Designing a nanobody against a CRM domain protein

The target is a CRM domain-containing protein from an Oscillospiraceae bacterium: MTSKERAALRGQANTIEPLFQVGKGGLSDTLISQVVDALNKRELIKLKVLLESSPITPREAADEIAKQTDSEVIQVVGGSMIFYKYNPELHQAEKTKSKKNSTKTKGKPKKK

The starting binder is a nanobody: QVQLQESGGGLVQAGGSLRLSCAASGSGNSFFRMGWYRQAPGKQRELVAVIRVIHTNYADSVKGRFTISRDNAKNTVYLQMDSLRPEDTAVYYCNAASYSRDGGEYWGQGTQVTVSS

This is the structural model for those sequences.
Amino acid sequence: MTSKERAALRGQANTIEPLFQVGKGGLSDTLISQVVDALNKRELIKLKVLLESSPITPREAADEIAKQTDSEVIQVVGGSMIFYKYNPELHQAEKTKSKKNSTKTKGKPKKK
Amino acid sequence: QVQLQESGGGLVQAGGSLRLSCAASGSGNSFFRMGWYRQAPGKQRELVAVIRVIHTNYADSVKGRFTISRDNAKNTVYLQMDSLRPEDTAVYYCNAASYSRDGGEYWGQGTQVTVSS
């Protein structure tokens, strides 16, 4: 990832709300699975560590989440953590007309 | 709740330009995907352009002529349409996918673009 791309991601992350919170339960398998699913759909997400109840620091949580989700930490500020993961399948589907419909896609425009 | 409002459609001669805008209203929303689709009479709705976090994608038929951009502070997506052709005539729809936990996807009502020869 280039420095220009990283700066753009930080700028966009300023406007998004935390999707999930990390509290006293820490980094459960359920949380990690939800983060993977969110990254696959959204590519850029913000998470929040509940500082008064979390067993780990935001930096520790960010590094471990990124490792387990194969994503990049874009920013850690206060309790907020920003992650990015490019999903090439999303972009392949959007570069040209689809040659065939996939029944597993959601949010497609209606076909006549 | 989110509402999308398109503007900037109209009648233009071939070779001309139009700029479409789509503003999202509603408190606290940001979007991980905003895009433009179009539907000509008797045709299926097709993807024109989409902007995600830092990447854009275009239908082959508009690549090099159309440019998508967004202003995150205004929750607005734009479509600059240059070198317009009669085959670009369609109703253009704005689409957005929200960062909200509901993950909601929203559609505008559409704006007509007519390109005359």
């Amino acid at each position: 990832m280039t420095s220009k791309e990283r700066a753009a991601l930080r700028g966009q992350a300023n406007t998004i709300e935390p999707l999930f919170q990390v509290g006293k339960g820490g980094l459960s398998d359920t949380l990690i699975s939800q983060v993977v699913d969110a990254l696959n759909k959204r590519e850029l997400i913000k998470l929040k560590v509940l500082l008064e109840s979390s067993p780990i620091t935001p930096r520790e949580a960010a590094d471990e989440i990124a490792k387990q989700t194969d994503s990049e930490v874009i920013q850690v500020v206060g309790g907020s953590m920003i992650f990015y993961k490019y999903n090439p399948e999303l972009h392949q589907a959007e570069k040209t007309k689809s040659k065939k419909n996939s029944t597993k896609t959601k949010g497609k425009p209606k076909k006549k | 709740q989110v509402q999308l409002q398109e503007s900037g459609g109209g009648l233009v001669q071939a070779g001309g330009s139009l700029r479409l805008s789509c503003a999202a209203s509603g408190s606290g929303n940001s979007f991980f995907r905003m895009g433009w689709y179009r539907q000509a009479p008797g045709k299926q709705r097709e993807l024109v352009a989409v902007i995600r976090v830092i990447h854009t994608n275009y239908a082959d038929s508009v690549k090099g002529r159309f440019t998508i951009s967004r202003d995150n502070a205004k929750n607005t997506v734009y479509l600059q349409m240059d070198s317009l052709r009669p085959e670009d005539t369609a109703v253009y729809y704005c689409n957005a996918a929200s960062y909200s936990r509901d993950g909601g996807e929203y559609w505008g009502q559409g704006t007509q673009v007519t390109v005359s020869s």

The site includes target helix residues E5, L9, Q12, K41, R42, L90, H91 and E94, strand residues L44 and Y84, and loop residues I16 and Y86. The nanobody meets it mainly through its three binding loops, CDR1, CDR2 and CDR3. Numbering is sequential along each chain, with no antibody scheme. All structures and effects here are model-based predictions, untested by experiment. Each mutant is made from the best design so far and compared with it.

What does G28N, in the binder's CDR1, do?

Result: Predicted binding is about the same, and G28 stays. Neither glycine nor asparagine holds a steady contact with the target. Binder R52 loses its hydrogen bond to the backbone of target K41, at no evident cost.

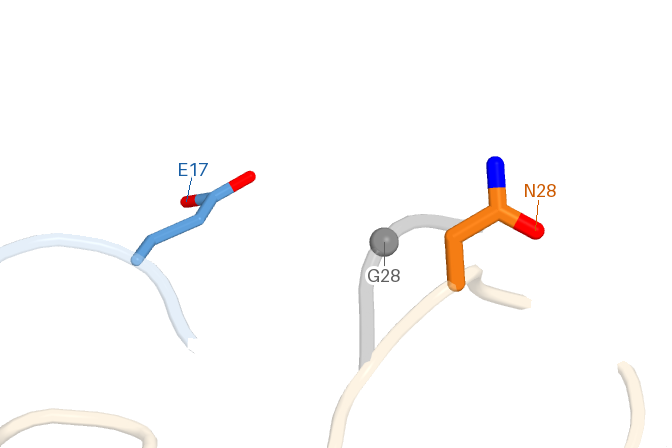
G28N near target E17, with the old side chain gray, the new one orange and target residues blue. These views use one predicted model apiece and draw its polar contacts as dashes; only those that persist from model to model count as bonds in the text.

How does G104D, in CDR3, fare?

Result: The mutant is predicted to bind more tightly and becomes the best design so far. Position 104 has no lasting target contact before or after, but the backbone of binder R101 gains a hydrogen bond to target R42. Aspartate is less flexible than glycine and may steady the loop.

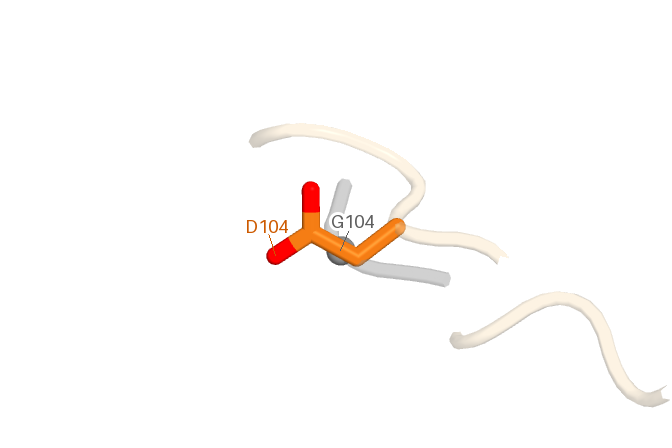
G104D, with no target residue close enough to draw.

What happens with R52N, in CDR2?

Result: The swap is computed to be strongly unfavorable. Arginine reached both the backbone of target K41 and, through a salt bridge, target E94. Asparagine instead hydrogen-bonds to target E43 and Y84 and rests against H91. The binder shifts, and its L47 and V50 leave target E94. The new bonds apparently cannot replace a long, positive side chain.

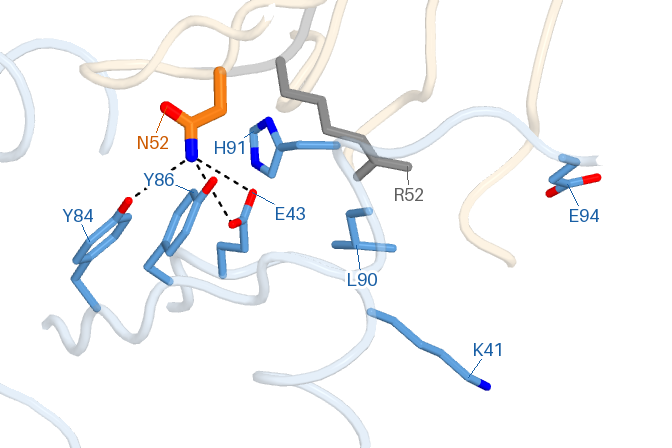
R52N with target K41, E43, Y84, Y86, L90, H91 and E94.

And S30H, in CDR1?

Result: This mutant is expected to be a weaker binder. Histidine keeps serine's hydrogen bond to the backbone of target T15 and also leans against that residue, while binder R101 picks up target L19. These added contacts do not explain the decline.

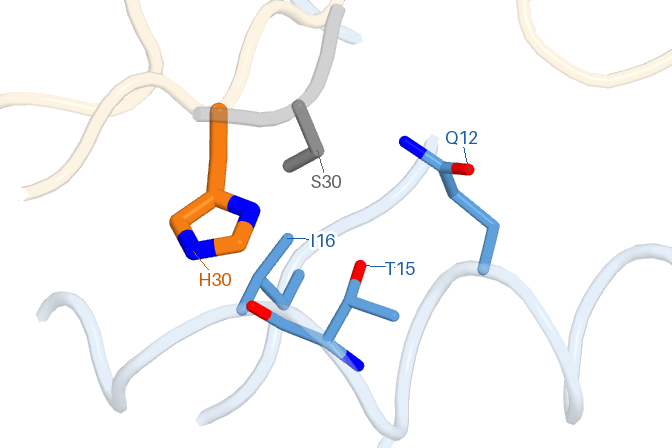
S30H with target Q12, T15 and I16.

What about F31L, next along the loop?

Result: It is predicted to bind more weakly. Both side chains only graze target Q12, yet the binder moves. Its F32 and R52 lose target K41, and its R33 ends up near the like charge of target K97. The phenylalanine ring may help shape CDR1.

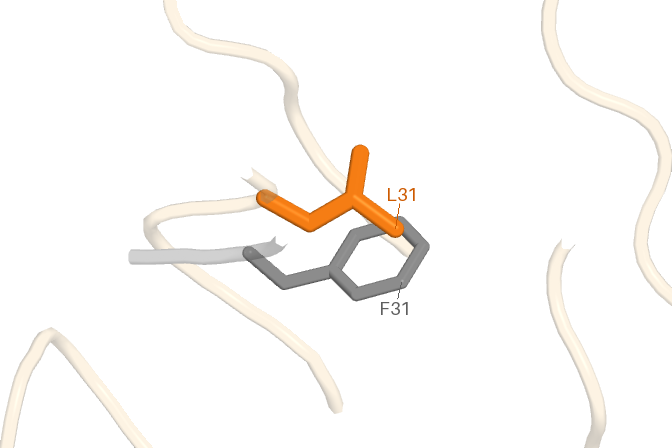
F31L, with no target residue near enough to show.

How does R33N, also in CDR1, compare?

Result: The swap is computed to be unfavorable. In this design arginine only brushes target E94, as does asparagine. The pose changes, however: binder L47 and N57 lose target E94, and N57 also loses target K95. A large side chain at 33 may support this edge of the interface.

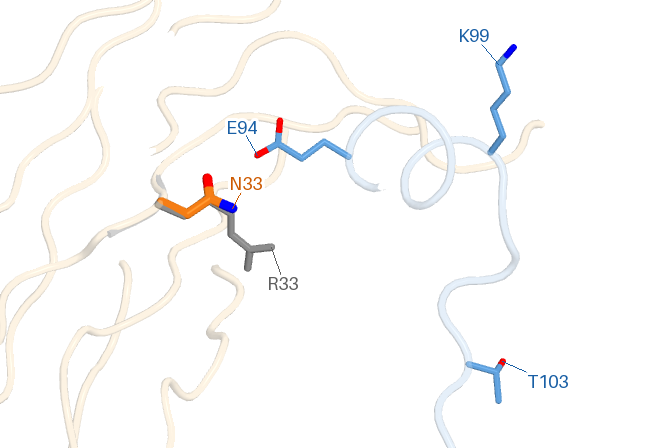
R33N with target E94, K99 and T103.

What does R33Y do at the same position?

Result: Predicted binding is essentially unchanged, so R33 stays. Tyrosine lies against target E94, although binder N57 again gives up its packing with target E94 and K95. Since tyrosine is tolerated and asparagine is not, size seems to matter more than charge here.

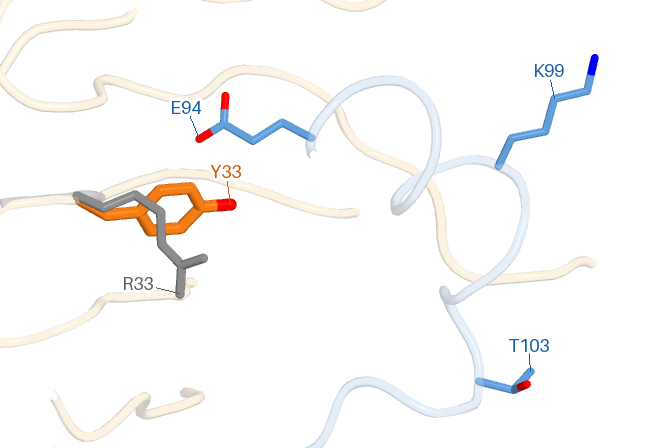
R33Y with target E94, K99 and T103.

What comes of F31I, in CDR1?

Result: The mutant is expected to be a much weaker binder. Where phenylalanine hardly met target Q12, the isoleucine backbone hydrogen-bonds to it. But binder F32 and R52 lose target K41, as they did with leucine, and binder R101 loses its bond to target R42. Both aliphatic replacements point to a supporting role for the ring.

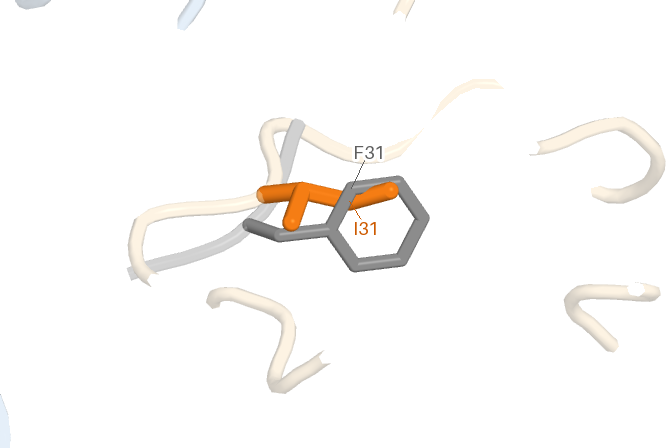
F31I, with no target residue within drawing range.

What is the effect of G103D, in CDR3?

Result: The swap is computed to be roughly neutral and is not kept. Glycine scarcely reached target K41 and R42, whereas aspartate forms salt bridges with both. The binder shifts, though, and its Y99 and R101 lose hydrogen bonds to target L44 and R42, respectively. Gains and losses plausibly cancel.

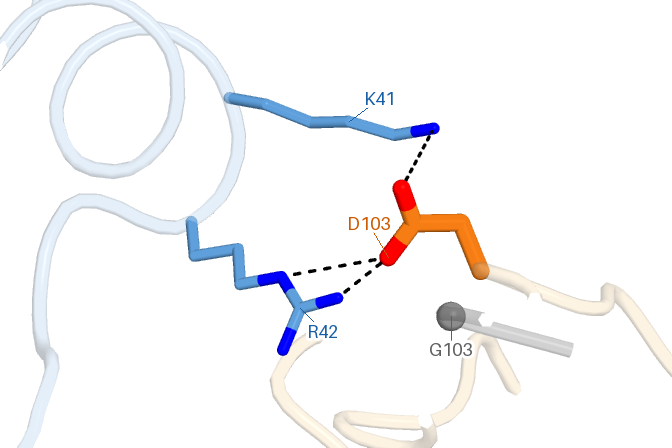
G103D with target K41 and R42.

How does R52T, in CDR2, turn out?

Result: It is predicted to bind far more weakly. Threonine touches target H91 but makes neither of arginine's links to target K41 and E94. As with asparagine, the binder moves, its L47 and V50 leave target E94, and its V53 leaves target L44. This again suggests a need for reach and positive charge.

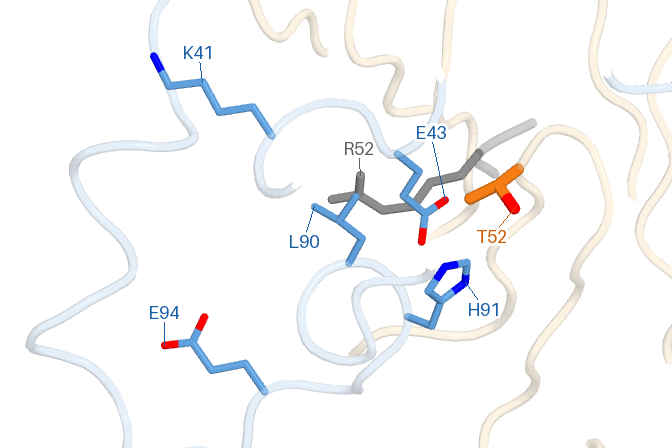
R52T with target K41, E43, L90, H91 and E94.

What does I54L, further along CDR2, bring?

Result: The mutant is expected to be a stronger binder, and L54 is carried forward with D104. Leucine sits against the same target residues as isoleucine, E5, L9 and Y84, and binder V53 now reaches target Y84 too. Branching one carbon further from the backbone may let both side chains settle better on this largely nonpolar patch.

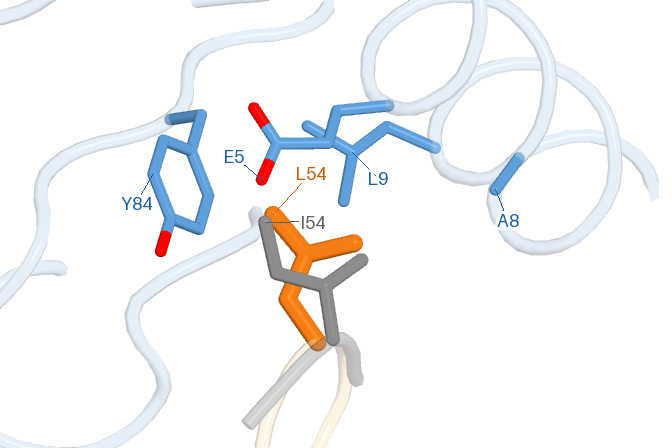
I54L with target E5, A8, L9 and Y84.

And L54P, at that same spot?

Result: The swap is computed to be highly unfavorable. Proline keeps the same three partners, but the pose shifts, and binder V53 loses its backbone hydrogen bond to target Q12 and its packing with target L44 and Y84. Proline's ring restricts the backbone and probably distorts the loop.

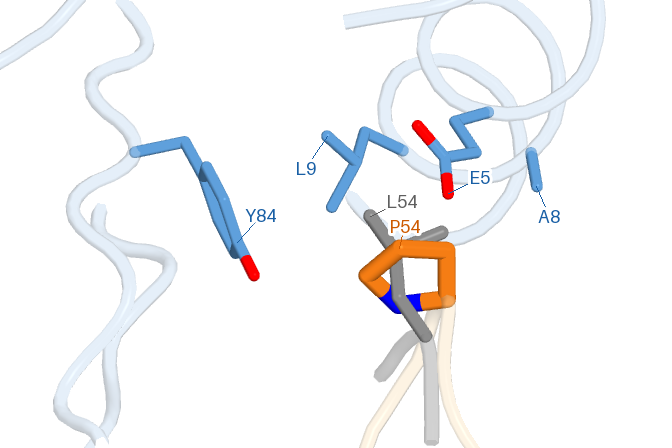
L54P with target E5, A8, L9 and Y84.

What does R52T do now that L54 is in place?

Result: Once more, the mutant is predicted to bind much more weakly. Arginine here linked target K41 and E94 while lying along L90 and H91, and threonine retains only H91. The binder shifts, and its R33, L47 and V50 all lose target E94, suggesting that R52 positions this whole group.

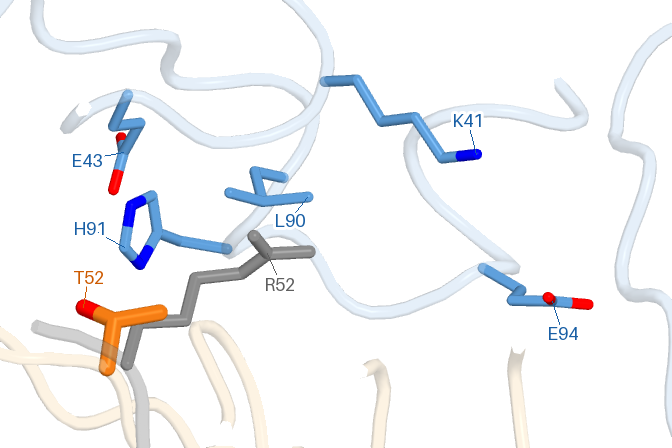
R52T with target K41, E43, L90, H91 and E94.

How does S100W, in CDR3, fare?

Result: A weaker binder is expected. The serine backbone hydrogen-bonded to target R42, while tryptophan makes no stable target contact. Its bulk may keep the loop from approaching closely.

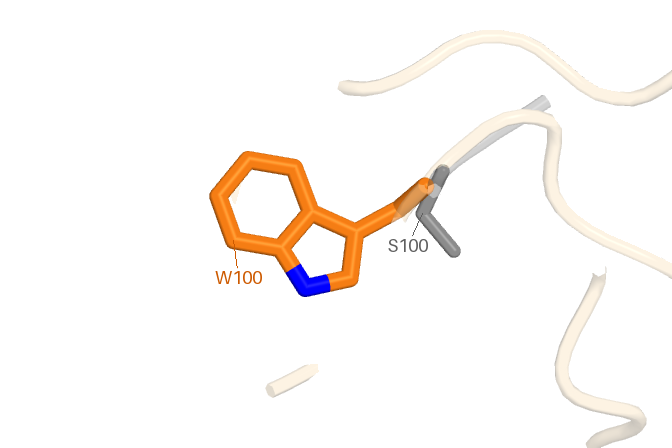
S100W, with no target residue close enough to draw.

What about S100P?

Result: The swap is computed to be very unfavorable. The mutant cannot be placed reliably on the target, so its contacts are unknown. Proline lacks a backbone NH and limits loop shape, either of which could disrupt the bond that serine made to target R42.

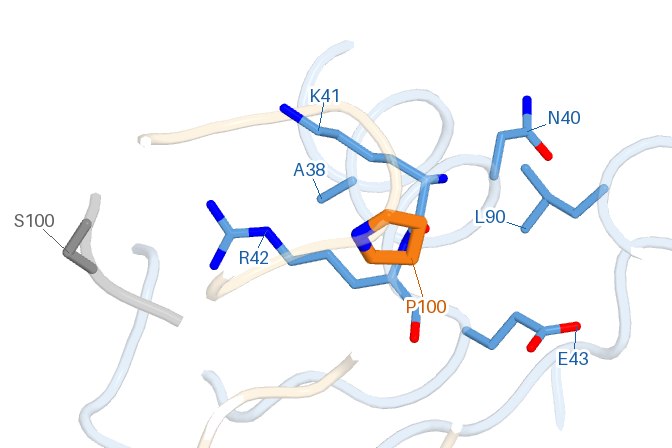
The S100P mutant laid onto the earlier design's pose, with target A38, N40, K41, R42, E43 and L90.

What follows from F32M, in CDR1?

Result: The mutant is predicted to bind more weakly. Phenylalanine lay against both target K41 and R42, and methionine keeps only R42. Despite some new contacts elsewhere, binder R52 and V53 lose hydrogen bonds to target K41 and Q12, respectively. A flat ring likely covers the long lysine and arginine side chains better than a flexible chain does.

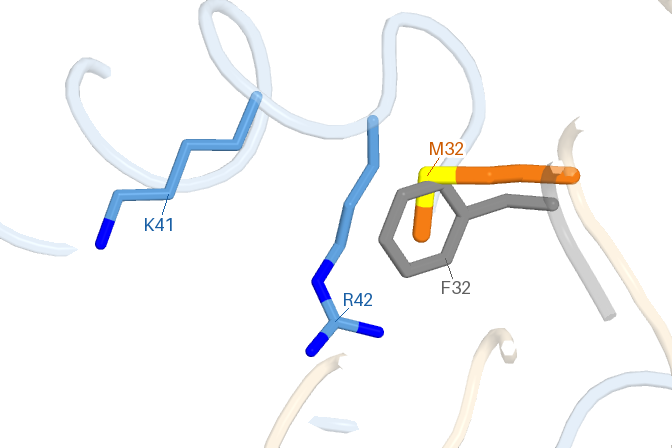
F32M with target K41 and R42.

What does Y99F, in CDR3, change?

Result: It is predicted to bind more tightly and is kept. Removing the hydroxyl ends a hydrogen bond to the backbone of target L44, and packing with target R42 goes too. The ring still nestles against target I16 and L44, and its backbone still bonds to R42. This hydrophobic spot may favor a nonpolar ring, since burying a hydroxyl can cost more than its hydrogen bond repays.

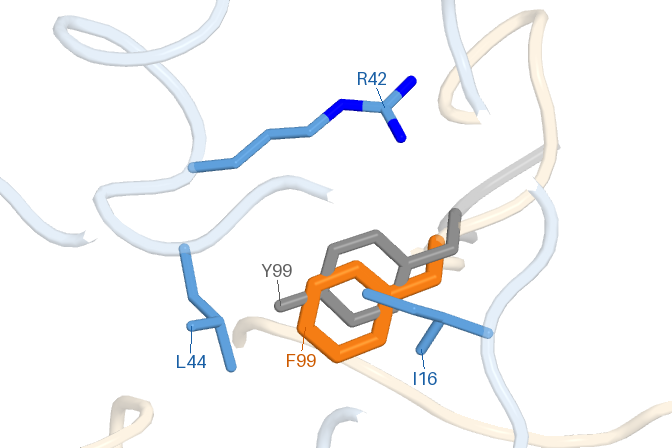
Y99F with target I16, R42 and L44.

The best design overall combines G104D, I54L and Y99F, and is predicted, with a confidently modelled interface, to bind far more tightly than the starting nanobody: QVQLQESGGGLVQAGGSLRLSCAASGSGNSFFRMGWYRQAPGKQRELVAVIRVLHTNYADSVKGRFTISRDNAKNTVYLQMDSLRPEDTAVYYCNAASFSRDGDEYWGQGTQVTVSS

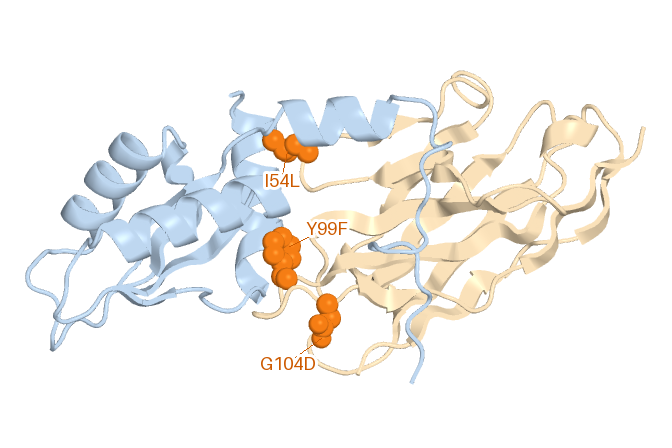
The whole final complex, with the target pale blue, the binder pale orange and the side chains that differ from the start as orange spheres.

What does this target want from a binder? The predictions favor a long, positive arginine at binder position 52, spanning the target's K41 backbone and E94, with a large residue such as arginine or tyrosine at 33. They favor nonpolar side chains on two patches: V53 and L54 against target L9 and Y84, and F99 against target I16 and L44. Target K41 and R42 suit the ring of binder F32, and R42 also takes hydrogen bonds from the backbone of binder residues 99 to 101, where a small serine at 100 works best of those tried. Binder F31 and D104 are favored despite little or no direct contact, perhaps for loop shape.

The predictions disfavor short side chains at binder position 52, asparagine at 33, proline at 54 or 100, histidine at 30, tryptophan at 100, and loss of the rings at 31 and 32. New hydrogen bonds and salt bridges bring no predicted gain in these mutants when they come with a shifted pose and the loss of established contacts.